# Side-chain edits to a minibinder against a bacterial cupin

The starting design is a 73-residue minibinder that lies against a bacterial cupin through four strands, a connecting loop and its C-terminal tail.

Target sequence: MSCDNKNQKKMSTDKNLNQIFPKGEKGPDINFTGNAYNTALVDAHSTFTTAVGNVYFEPGARSNWHSHPAGQILIITDGVGYHQIEGQPIEIIKKGSVVKCPPNVRHWHGASADVGLQQLYIVPNTEKGIVKWEEAVTDEVYNKRQAN

Starting binder: PKVIEIREEGKKLKMYFQLEDGSVVALSVPDPDLISDEEIKDLSDENLSDEELIKKLEKAKEKYGAKITYFQF

Predicted complex (target, then binder):
Amino acid sequence: MSCDNKNQKKMSTDKNLNQIFPKGEKGPDINFTGNAYNTALVDAHSTFTTAVGNVYFEPGARSNWHSHPAGQILIITDGVGYHQIEGQPIEIIKKGSVVKCPPNVRHWHGASADVGLQQLYIVPNTEKGIVKWEEAVTDEVYNKRQAN
Amino acid sequence: PKVIEIREEGKKLKMYFQLEDGSVVALSVPDPDLISDEEIKDLSDENLSDEELIKKLEKAKEKYGAKITYFQF
């Protein structure tokens, strides 16, 4: 990296992402590789048919493959990470990125190897179901850097 | 619902439950000594509905100062 190294290195080495919400609780090991932490902001069991939360992924951490009956929106608030829809190349996501995963499409997301990822998730129309968890994302898949 | 993980972390007991809609709810009890083995077994009853489990978790929150966290991710 030939530019802005001080800012990028500082943010990546000490988990010094600009935290907006508390880190929250570590997610279950069965659904994640590495450590991911969740703070629920809007619970789907209330007046709203929408779940909203904040997730922090440690460097290298990522979700399993999963899908959402009503889709999912991710808003990246800090850090650097990856998103992949099954059958498509891995996309780099970073502060300001907006991910729109269609209903019932398998995808995964997580932090890059060197920098954590802070993201909001939004799951709409939760009366249709919330999530279907599937297999872990292997190191082989995770390390398959995007060619373009 | 199904118990998918029980873990002690520091002085806390954490229980994770996968709900029928695929989401996960977790109960964090600030001291394992506050909750009996019988109550842990009651929460782990595989015959509970999601609604019955959530009611029991809300009672544990009030009774023990436990924290409930939803993973609707």
């Amino acid at each position: 990296m030939s530019c802005d190294n001080k800012n990028q290195k500082k943010m990546s080495t000490d988990k010094n992402l600009n935290q907006i919400f508390p880190k929250g609780e570590k997610g279950p090991d069965i659904n994640f590789t590495g450590n991911a932490y969740n703070t629920a902001l809007v619970d789907a069991h209330s007046t709203f048919t929408t779940a909203v939360g904040n997730v922090y992924f440690e460097p290298g951490a990522r979700s399993n493959w999963h899908s959402h009956p009503a889709g999912q929106i991710l808003i990246i608030t800090d850090g650097v990470g990856y998103h992949q829809i099954e059958g498509q190349p891995i996309e780099i996501i970073k502060k300001g990125s907006v991910v729109k995963c269609p209903p019932n499409v398998r995808h995964w997301h997580g932090a890059s190897a060197d920098v954590g990822l802070q993201q909001l998730y939004i799951v709409p129309n939760t009366e249709k179901g919330i999530v279907k968890w599937e297999e872990a994302v292997t190191d082989e898949v995770y390390n398959k850097r995007q060619a373009n | 619902p199904k118990v998918i993980e029980i873990r002690e972390e520091g002085k806390k007991l954490k229980m994770y439950f996968q709900l029928e809609d695929g989401s996960v709810v977790a109960l964090s009890v600030p001291d394992p000594d506050l909750i009996s083995d019988e109550e842990i077994k009651d929460l782990s009853d595989e015959n509970l509905s999601d609604e019955e489990l959530i009611k029991k978790l809300e009672k544990a929150k009030e009774k023990y100062g436990a924290k409930i966290t939803y993973f609707q991710f």

All structures and binding outcomes here come from computation, not measurement.

Residues belong to the binder unless marked as the target's. I4, E5, K14, Y16, V24, T69 and F71 gather around target residues E25 to D29. The backbone of loop residue D21 hydrogen-bonds to that of target I130 and V131. In the tail, Q72 reaches target A44, A51 and I130, while F73 nests among target F32, V55, Y121 and W133. This design is the first baseline, and any mutant that improves on the baseline replaces it.

## 1. E5Y and Q18M

Swap in E5Y and Q18M and the binder is predicted to bind much like the baseline, which stays. On strand 1, Y5 removes a like-charge pairing with target D29 but gives up the hydrogen bond to its backbone, so the effects may cancel. On strand 2, M18 only grazes the target, as Q18 does.

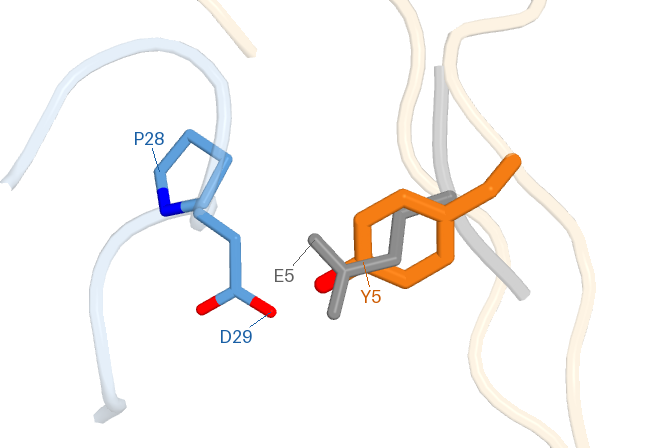
E5Y beside target P28 and D29, with the old side chain gray, the new one orange and target residues blue. Here and below, any dashes link polar atoms that lie close in one sampled model; the text goes by what most predictions agree on, which may be fewer bonds.

## 2. G22W and T69K

Once G22W and T69K are in the sequence, predicted affinity is far lower. No reliable bound arrangement emerges. In the baseline, the G22 backbone on strand 3 hydrogen-bonds to target W133, and T69 on strand 4 rests against target E25. Tryptophan may be too bulky here, although neither edit is tested alone.

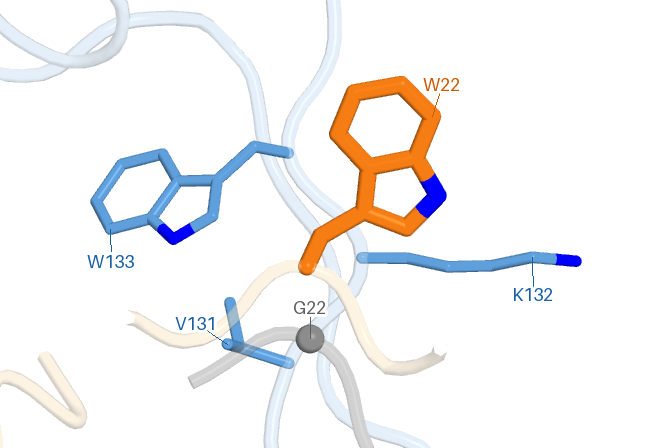
G22W with target V131, K132 and W133.

## 3. S28I and Q72Y

Owing to S28I and Q72Y, the modelled complex strengthens, and both edits enter the baseline. Y72 keeps the glutamine's contacts, adds hydrogen bonds to target D43 and H45, and lies against target Y121. A ring with a polar tip seems to suit this partly polar site. On strand 3, I28 reaches target E25, whereas serine has no steady contact.

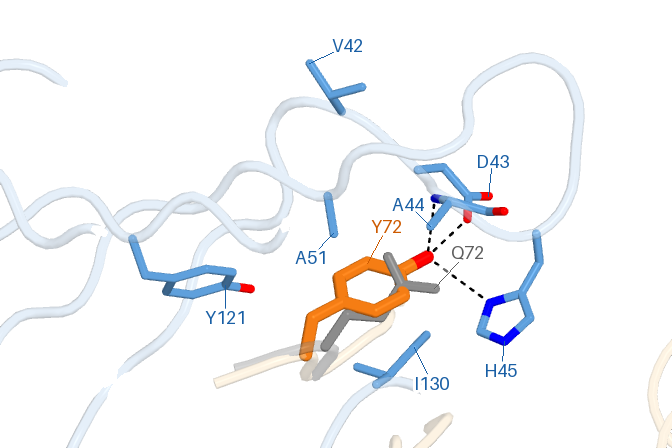
Q72Y among target D43, H45, A51, Y121 and I130.

## 4. E5R and Y72F

Swap in E5R and Y72F and the design ends up a weaker predicted binder. R5 trades a hydrogen bond to the target D29 backbone for a salt bridge with its side chain. F72 preserves the ring packing but loses hydrogen bonds to target D43, A44 and H45, suggesting that the hydroxyl matters.

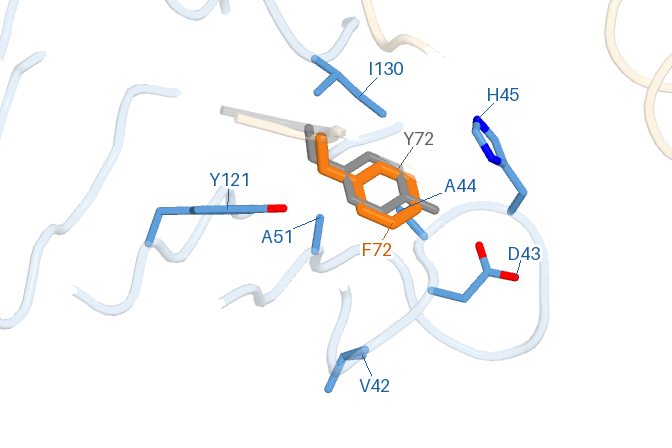
Y72F near target D43, A44 and H45.

## 5. E5Q and E9D

Once E5Q and E9D are in place, computed affinity is higher, and both are carried forward. Neutral Q5 keeps the hydrogen bond to the target D29 backbone and also bonds to its side chain, while R7 gains a salt bridge there. D9, like E9, makes no lasting contact, so relieved repulsion at position 5 is the likelier cause.

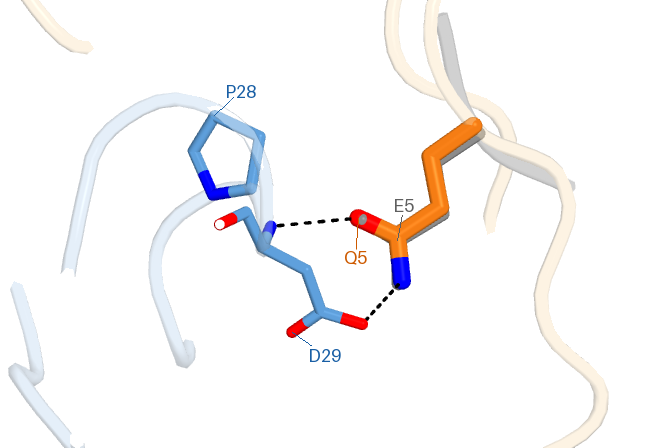
E5Q beside target P28 and D29.

## 6. I4E and Y16I

Owing to I4E and Y16I, the complex is expected to weaken greatly. Both original residues lean on target P28, and Y16, on strand 2, hydrogen-bonds to the target K26 backbone. E4 merely brushes target I30, I16 has no steady partner, and Q5 releases target D29. Packing around the proline probably steadies this whole region.

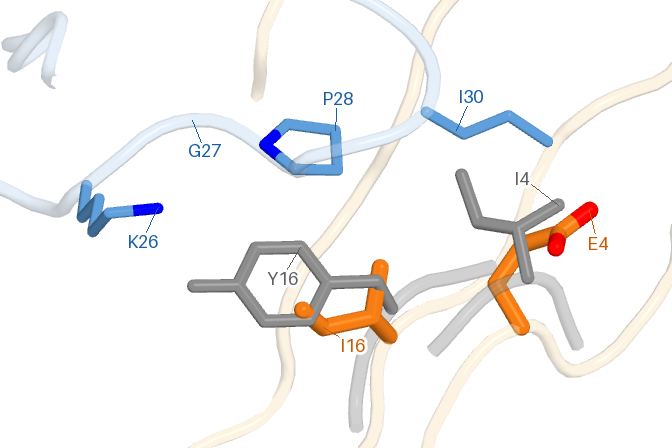
Y16I and I4E around target K26, P28 and I30.

## 7. S23Y and Y70L

Swap in S23Y and Y70L and predicted binding ends up weaker. On strand 3, Y23 meets target I130 as serine does, finding no new partner. On strand 4, L70 retains contact with target N38 and D43 but not target H45, a loss that may contribute.

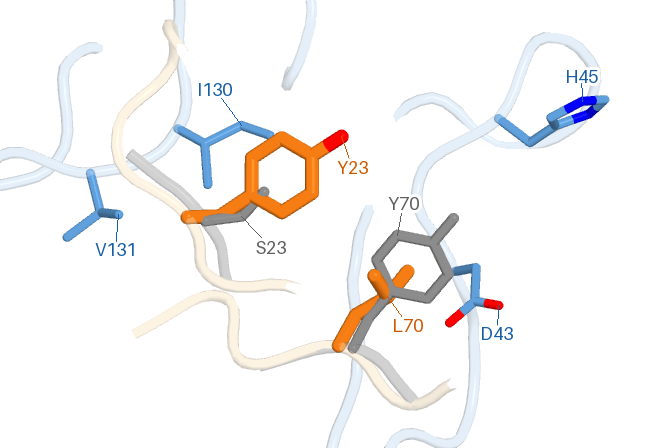
Y70L and S23Y with target D43, H45 and I130.

## 8. Q5M and K14R

Once Q5M and K14R are in the sequence, modelled affinity is much lower. R14 preserves the lysine's salt bridge from strand 2 to target E25. M5 touches target P28 and D29 without glutamine's hydrogen bonds, and R7 loses its salt bridge. These missing polar contacts plausibly explain the drop.

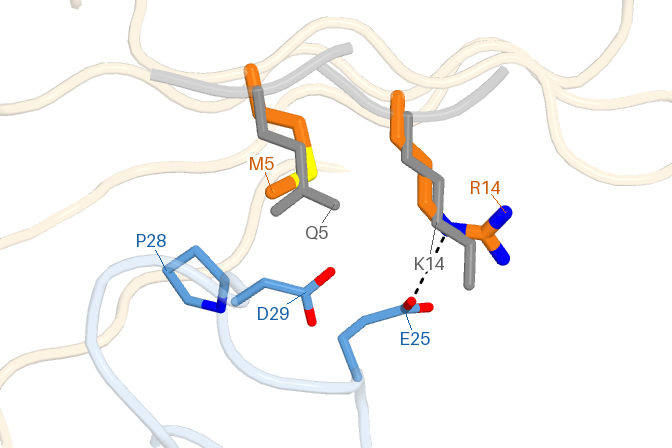
Q5M and K14R with target E25, P28 and D29.

## 9. G22N and F71Q

Owing to G22N and F71Q, the predicted complex weakens sharply. Q71, on strand 4, hydrogen-bonds to the target E25 backbone but forfeits the ring's packing along target E25 to G27. N22 presses on target V131, which glycine only skims, and D21 loses its backbone pairing. Either disturbance could be responsible.

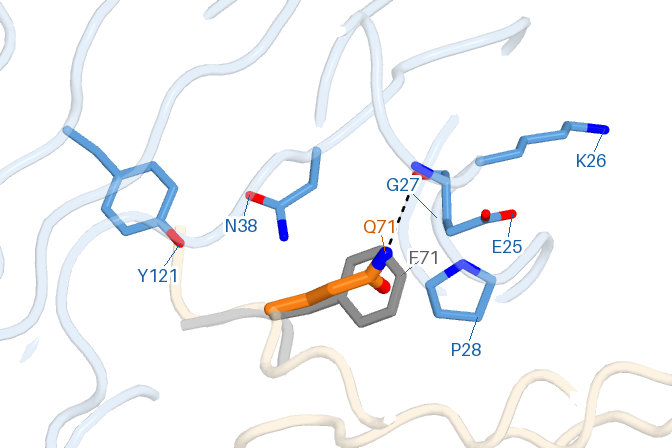
F71Q beside target E25, K26, G27 and N38.

## 10. I4T and F71Y

Swap in I4T and F71Y and the binder is predicted to be far weaker. Position 4 shifts from target P28 to target I30. Y71 gains a hydrogen bond to the target K26 backbone and exchanges target E25 for target P28, which V24 no longer touches. These modest rearrangements do not readily explain so large a loss.

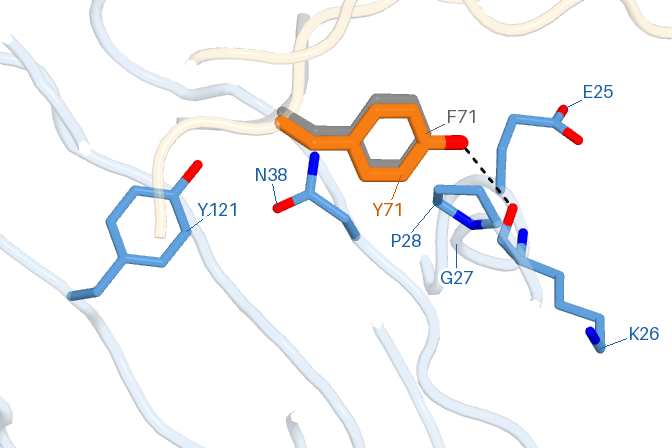
F71Y beside target E25, K26, P28 and N38.

## 11. Q5E and Y72K

Once Q5E and Y72K are present, expected affinity is far lower. E5 restores the negative charge beside target D29. K72 retains only the packing against target A51 and I130 and forms no salt bridge with target D43, so a flexible cation appears a poor substitute for tyrosine.

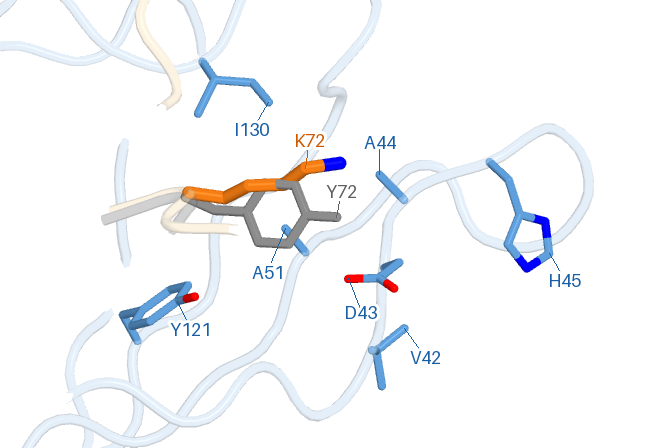
Y72K among target D43, A51, Y121 and I130.

## 12. Y16V and F73N

Owing to Y16V and F73N, the computed complex weakens severely. V16 loses the tyrosine's hold on target K26 and P28, and Q5 disengages from target D29. N73 hydrogen-bonds to target N38 but leaves target V55, F57, H109 and W133. It is probably too small and polar for this largely aromatic pocket.

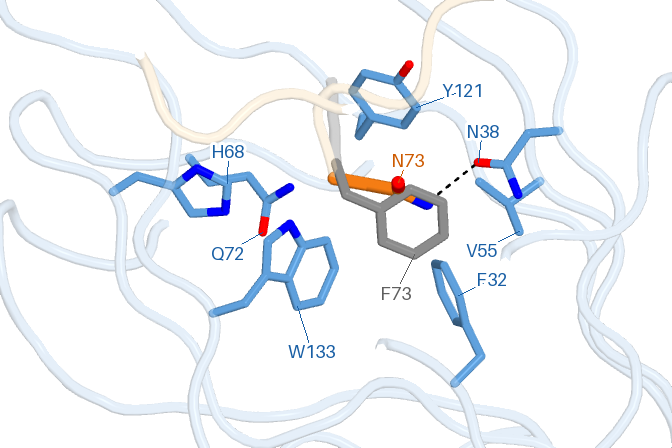
F73N among target F32, N38, V55, Y121 and W133.

## 13. D21T and K67R

Swap in D21T and K67R and predicted binding stays about level with the baseline, so neither is kept. T21 preserves the pairing with target I130 and V131, presumably because it runs through the backbone. On strand 4, R67 turns a glancing contact with target E25 into a salt bridge, without evident net benefit.

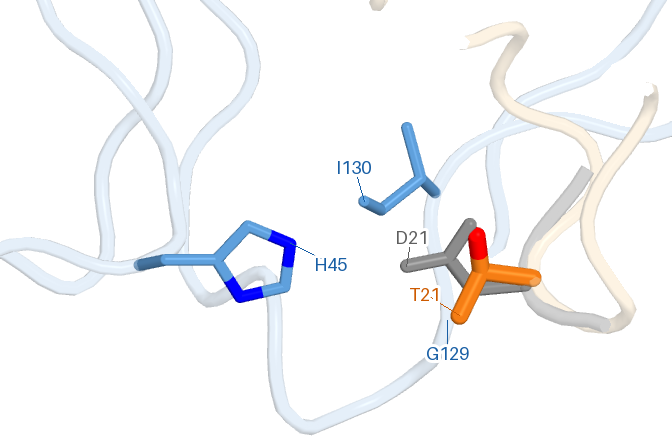
D21T near target H45, G129 and I130.

## 14. Y16V and Y72L

Once Y16V and Y72L are in the sequence, predicted affinity falls steeply. V16 still reaches target P28 but lacks the hydrogen bond to target K26, and Q5 again releases target D29. L72 packs only against target Y121 and I130, without hydrogen bonds. Hydrophobicity alone seems unable to replace this pair of tyrosines.

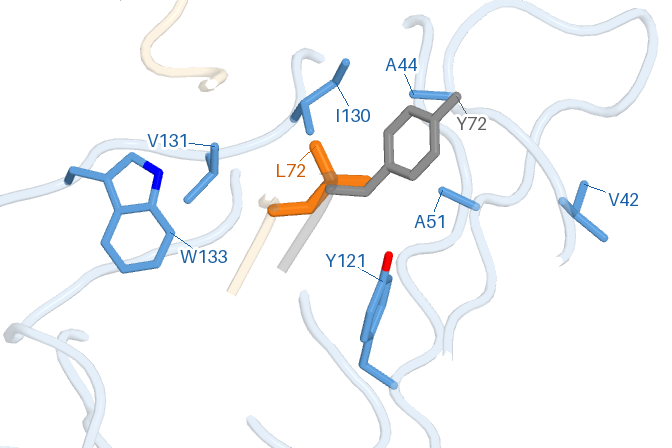
Y72L among target A44, A51, Y121 and I130.

## 15. Q5V and G22F

Owing to Q5V and G22F, the modelled complex weakens greatly. The binder cannot be placed with confidence, so any explanation is tentative. Valine lacks the amide that bonds to target D29, and phenylalanine may crowd target V131 and W133, which lie next to the glycine.

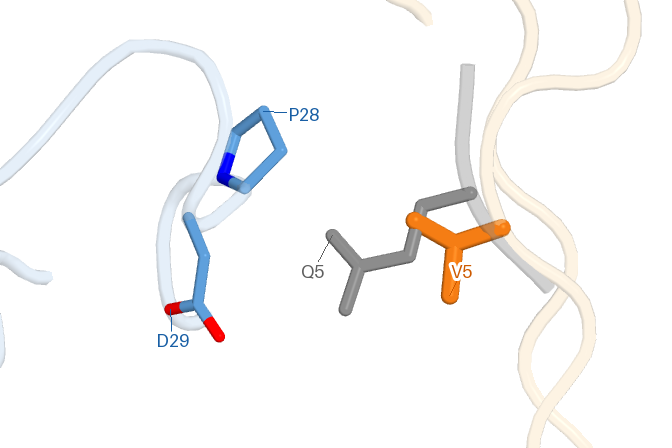
Q5V beside target P28 and D29.

## 16. Q5E and D21N

Swap in Q5E and D21N and the binder is expected to end up weaker. N21 maintains the aspartate's backbone pairing. E5 replaces a hydrogen bond to the target D29 side chain with a like-charge approach, the more probable cause, although Y70 also loses target H45.

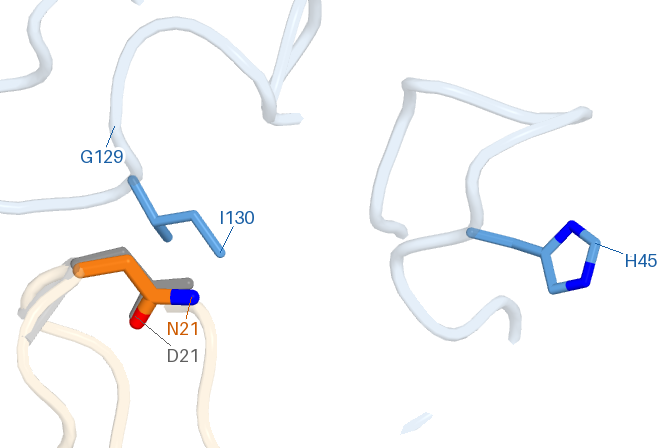
D21N near target H45, G129 and I130.

## 17. D21N and S23K

Once D21N and S23K are in place, computed affinity is lower. K23, like serine, rests on target I130. N21 keeps its backbone bond to target V131 but not to target I130. Y70 leaves target H45, as in mutant 16, hinting that asparagine carries a cost of its own.

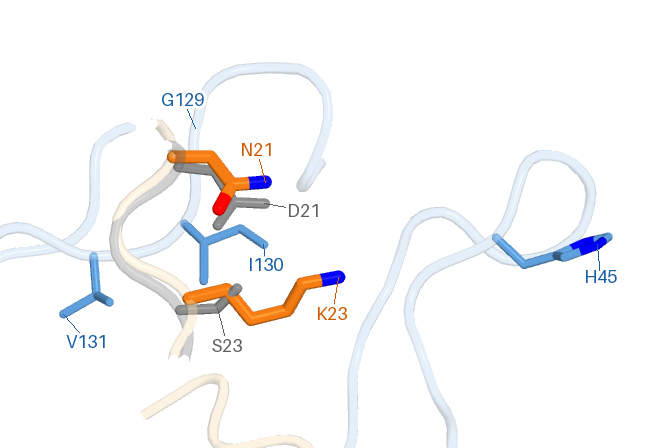
D21N and S23K with target H45, I130 and V131.

## 18. L19K and A26L

Owing to L19K and A26L, the predicted complex strengthens, and both edits join the baseline. Position 19, on strand 2, has no stable target contact before or after. On strand 3, L26 reaches target E25 where alanine does not. This packing may account for the gain, even though the R7 salt bridge and some packing by T69 and Y70 disappear.

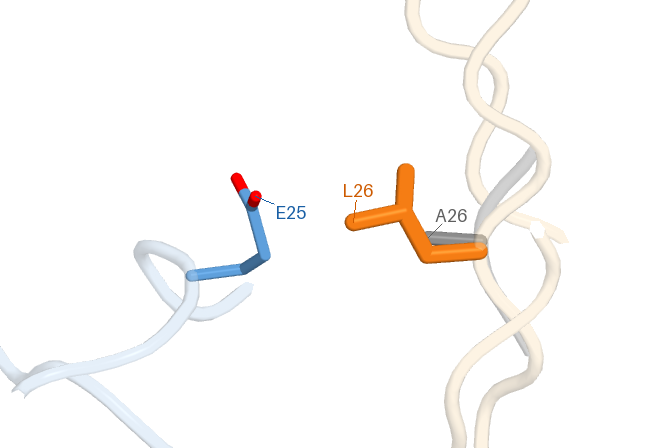
A26L beside target E25.

## The final design and what the target favors

The best design carries E5Q, E9D, L19K, A26L, S28I and Q72Y. It has a confidently modelled interface and is predicted to bind far better than the start.

Final binder: PKVIQIREDGKKLKMYFQKEDGSVVLLIVPDPDLISDEEIKDLSDENLSDEELIKKLEKAKEKYGAKITYFYF

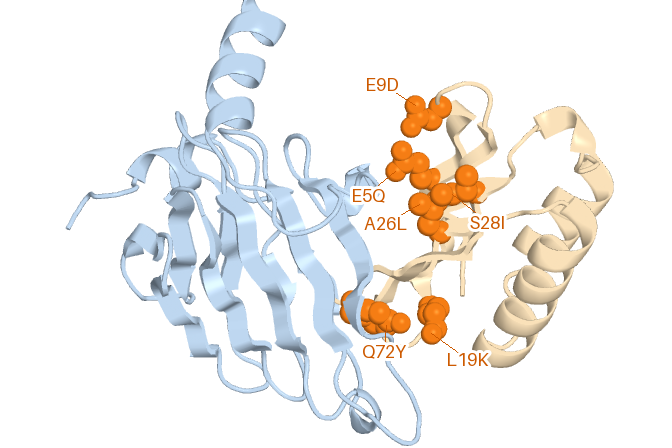
The final complex, with the target pale blue, the binder pale orange and side chains that differ from the start as orange spheres.

Because the edits come in pairs, preferences at single positions are inferences. The predictions favor an aromatic C-terminus: Y70 against target D43, F71 along target E25 to G27, Y72 packing on target Y121 and I130 while hydrogen-bonding to target D43, and F73 in the pocket lined by target F32, V55 and W133.

Around target E25 to D29, they favor a neutral hydrogen-bonding amide at position 5, with I4 and Y16 covering target P28. Larger aliphatic side chains at 26 and 28 pack against target E25, while K14 supplies its salt bridge. Beside target I130 to W133, they favor intact backbone pairing at 21, with aspartate or threonine, and glycine at 22.

The predictions argue against an acid at position 5, bulk at 22, and non-aromatic replacements at 16 or 70 through 73. Larger residues at 23 show no advantage, and mutants that gain a salt bridge or hydrogen bond while giving up established aromatic contacts tend to fare worse.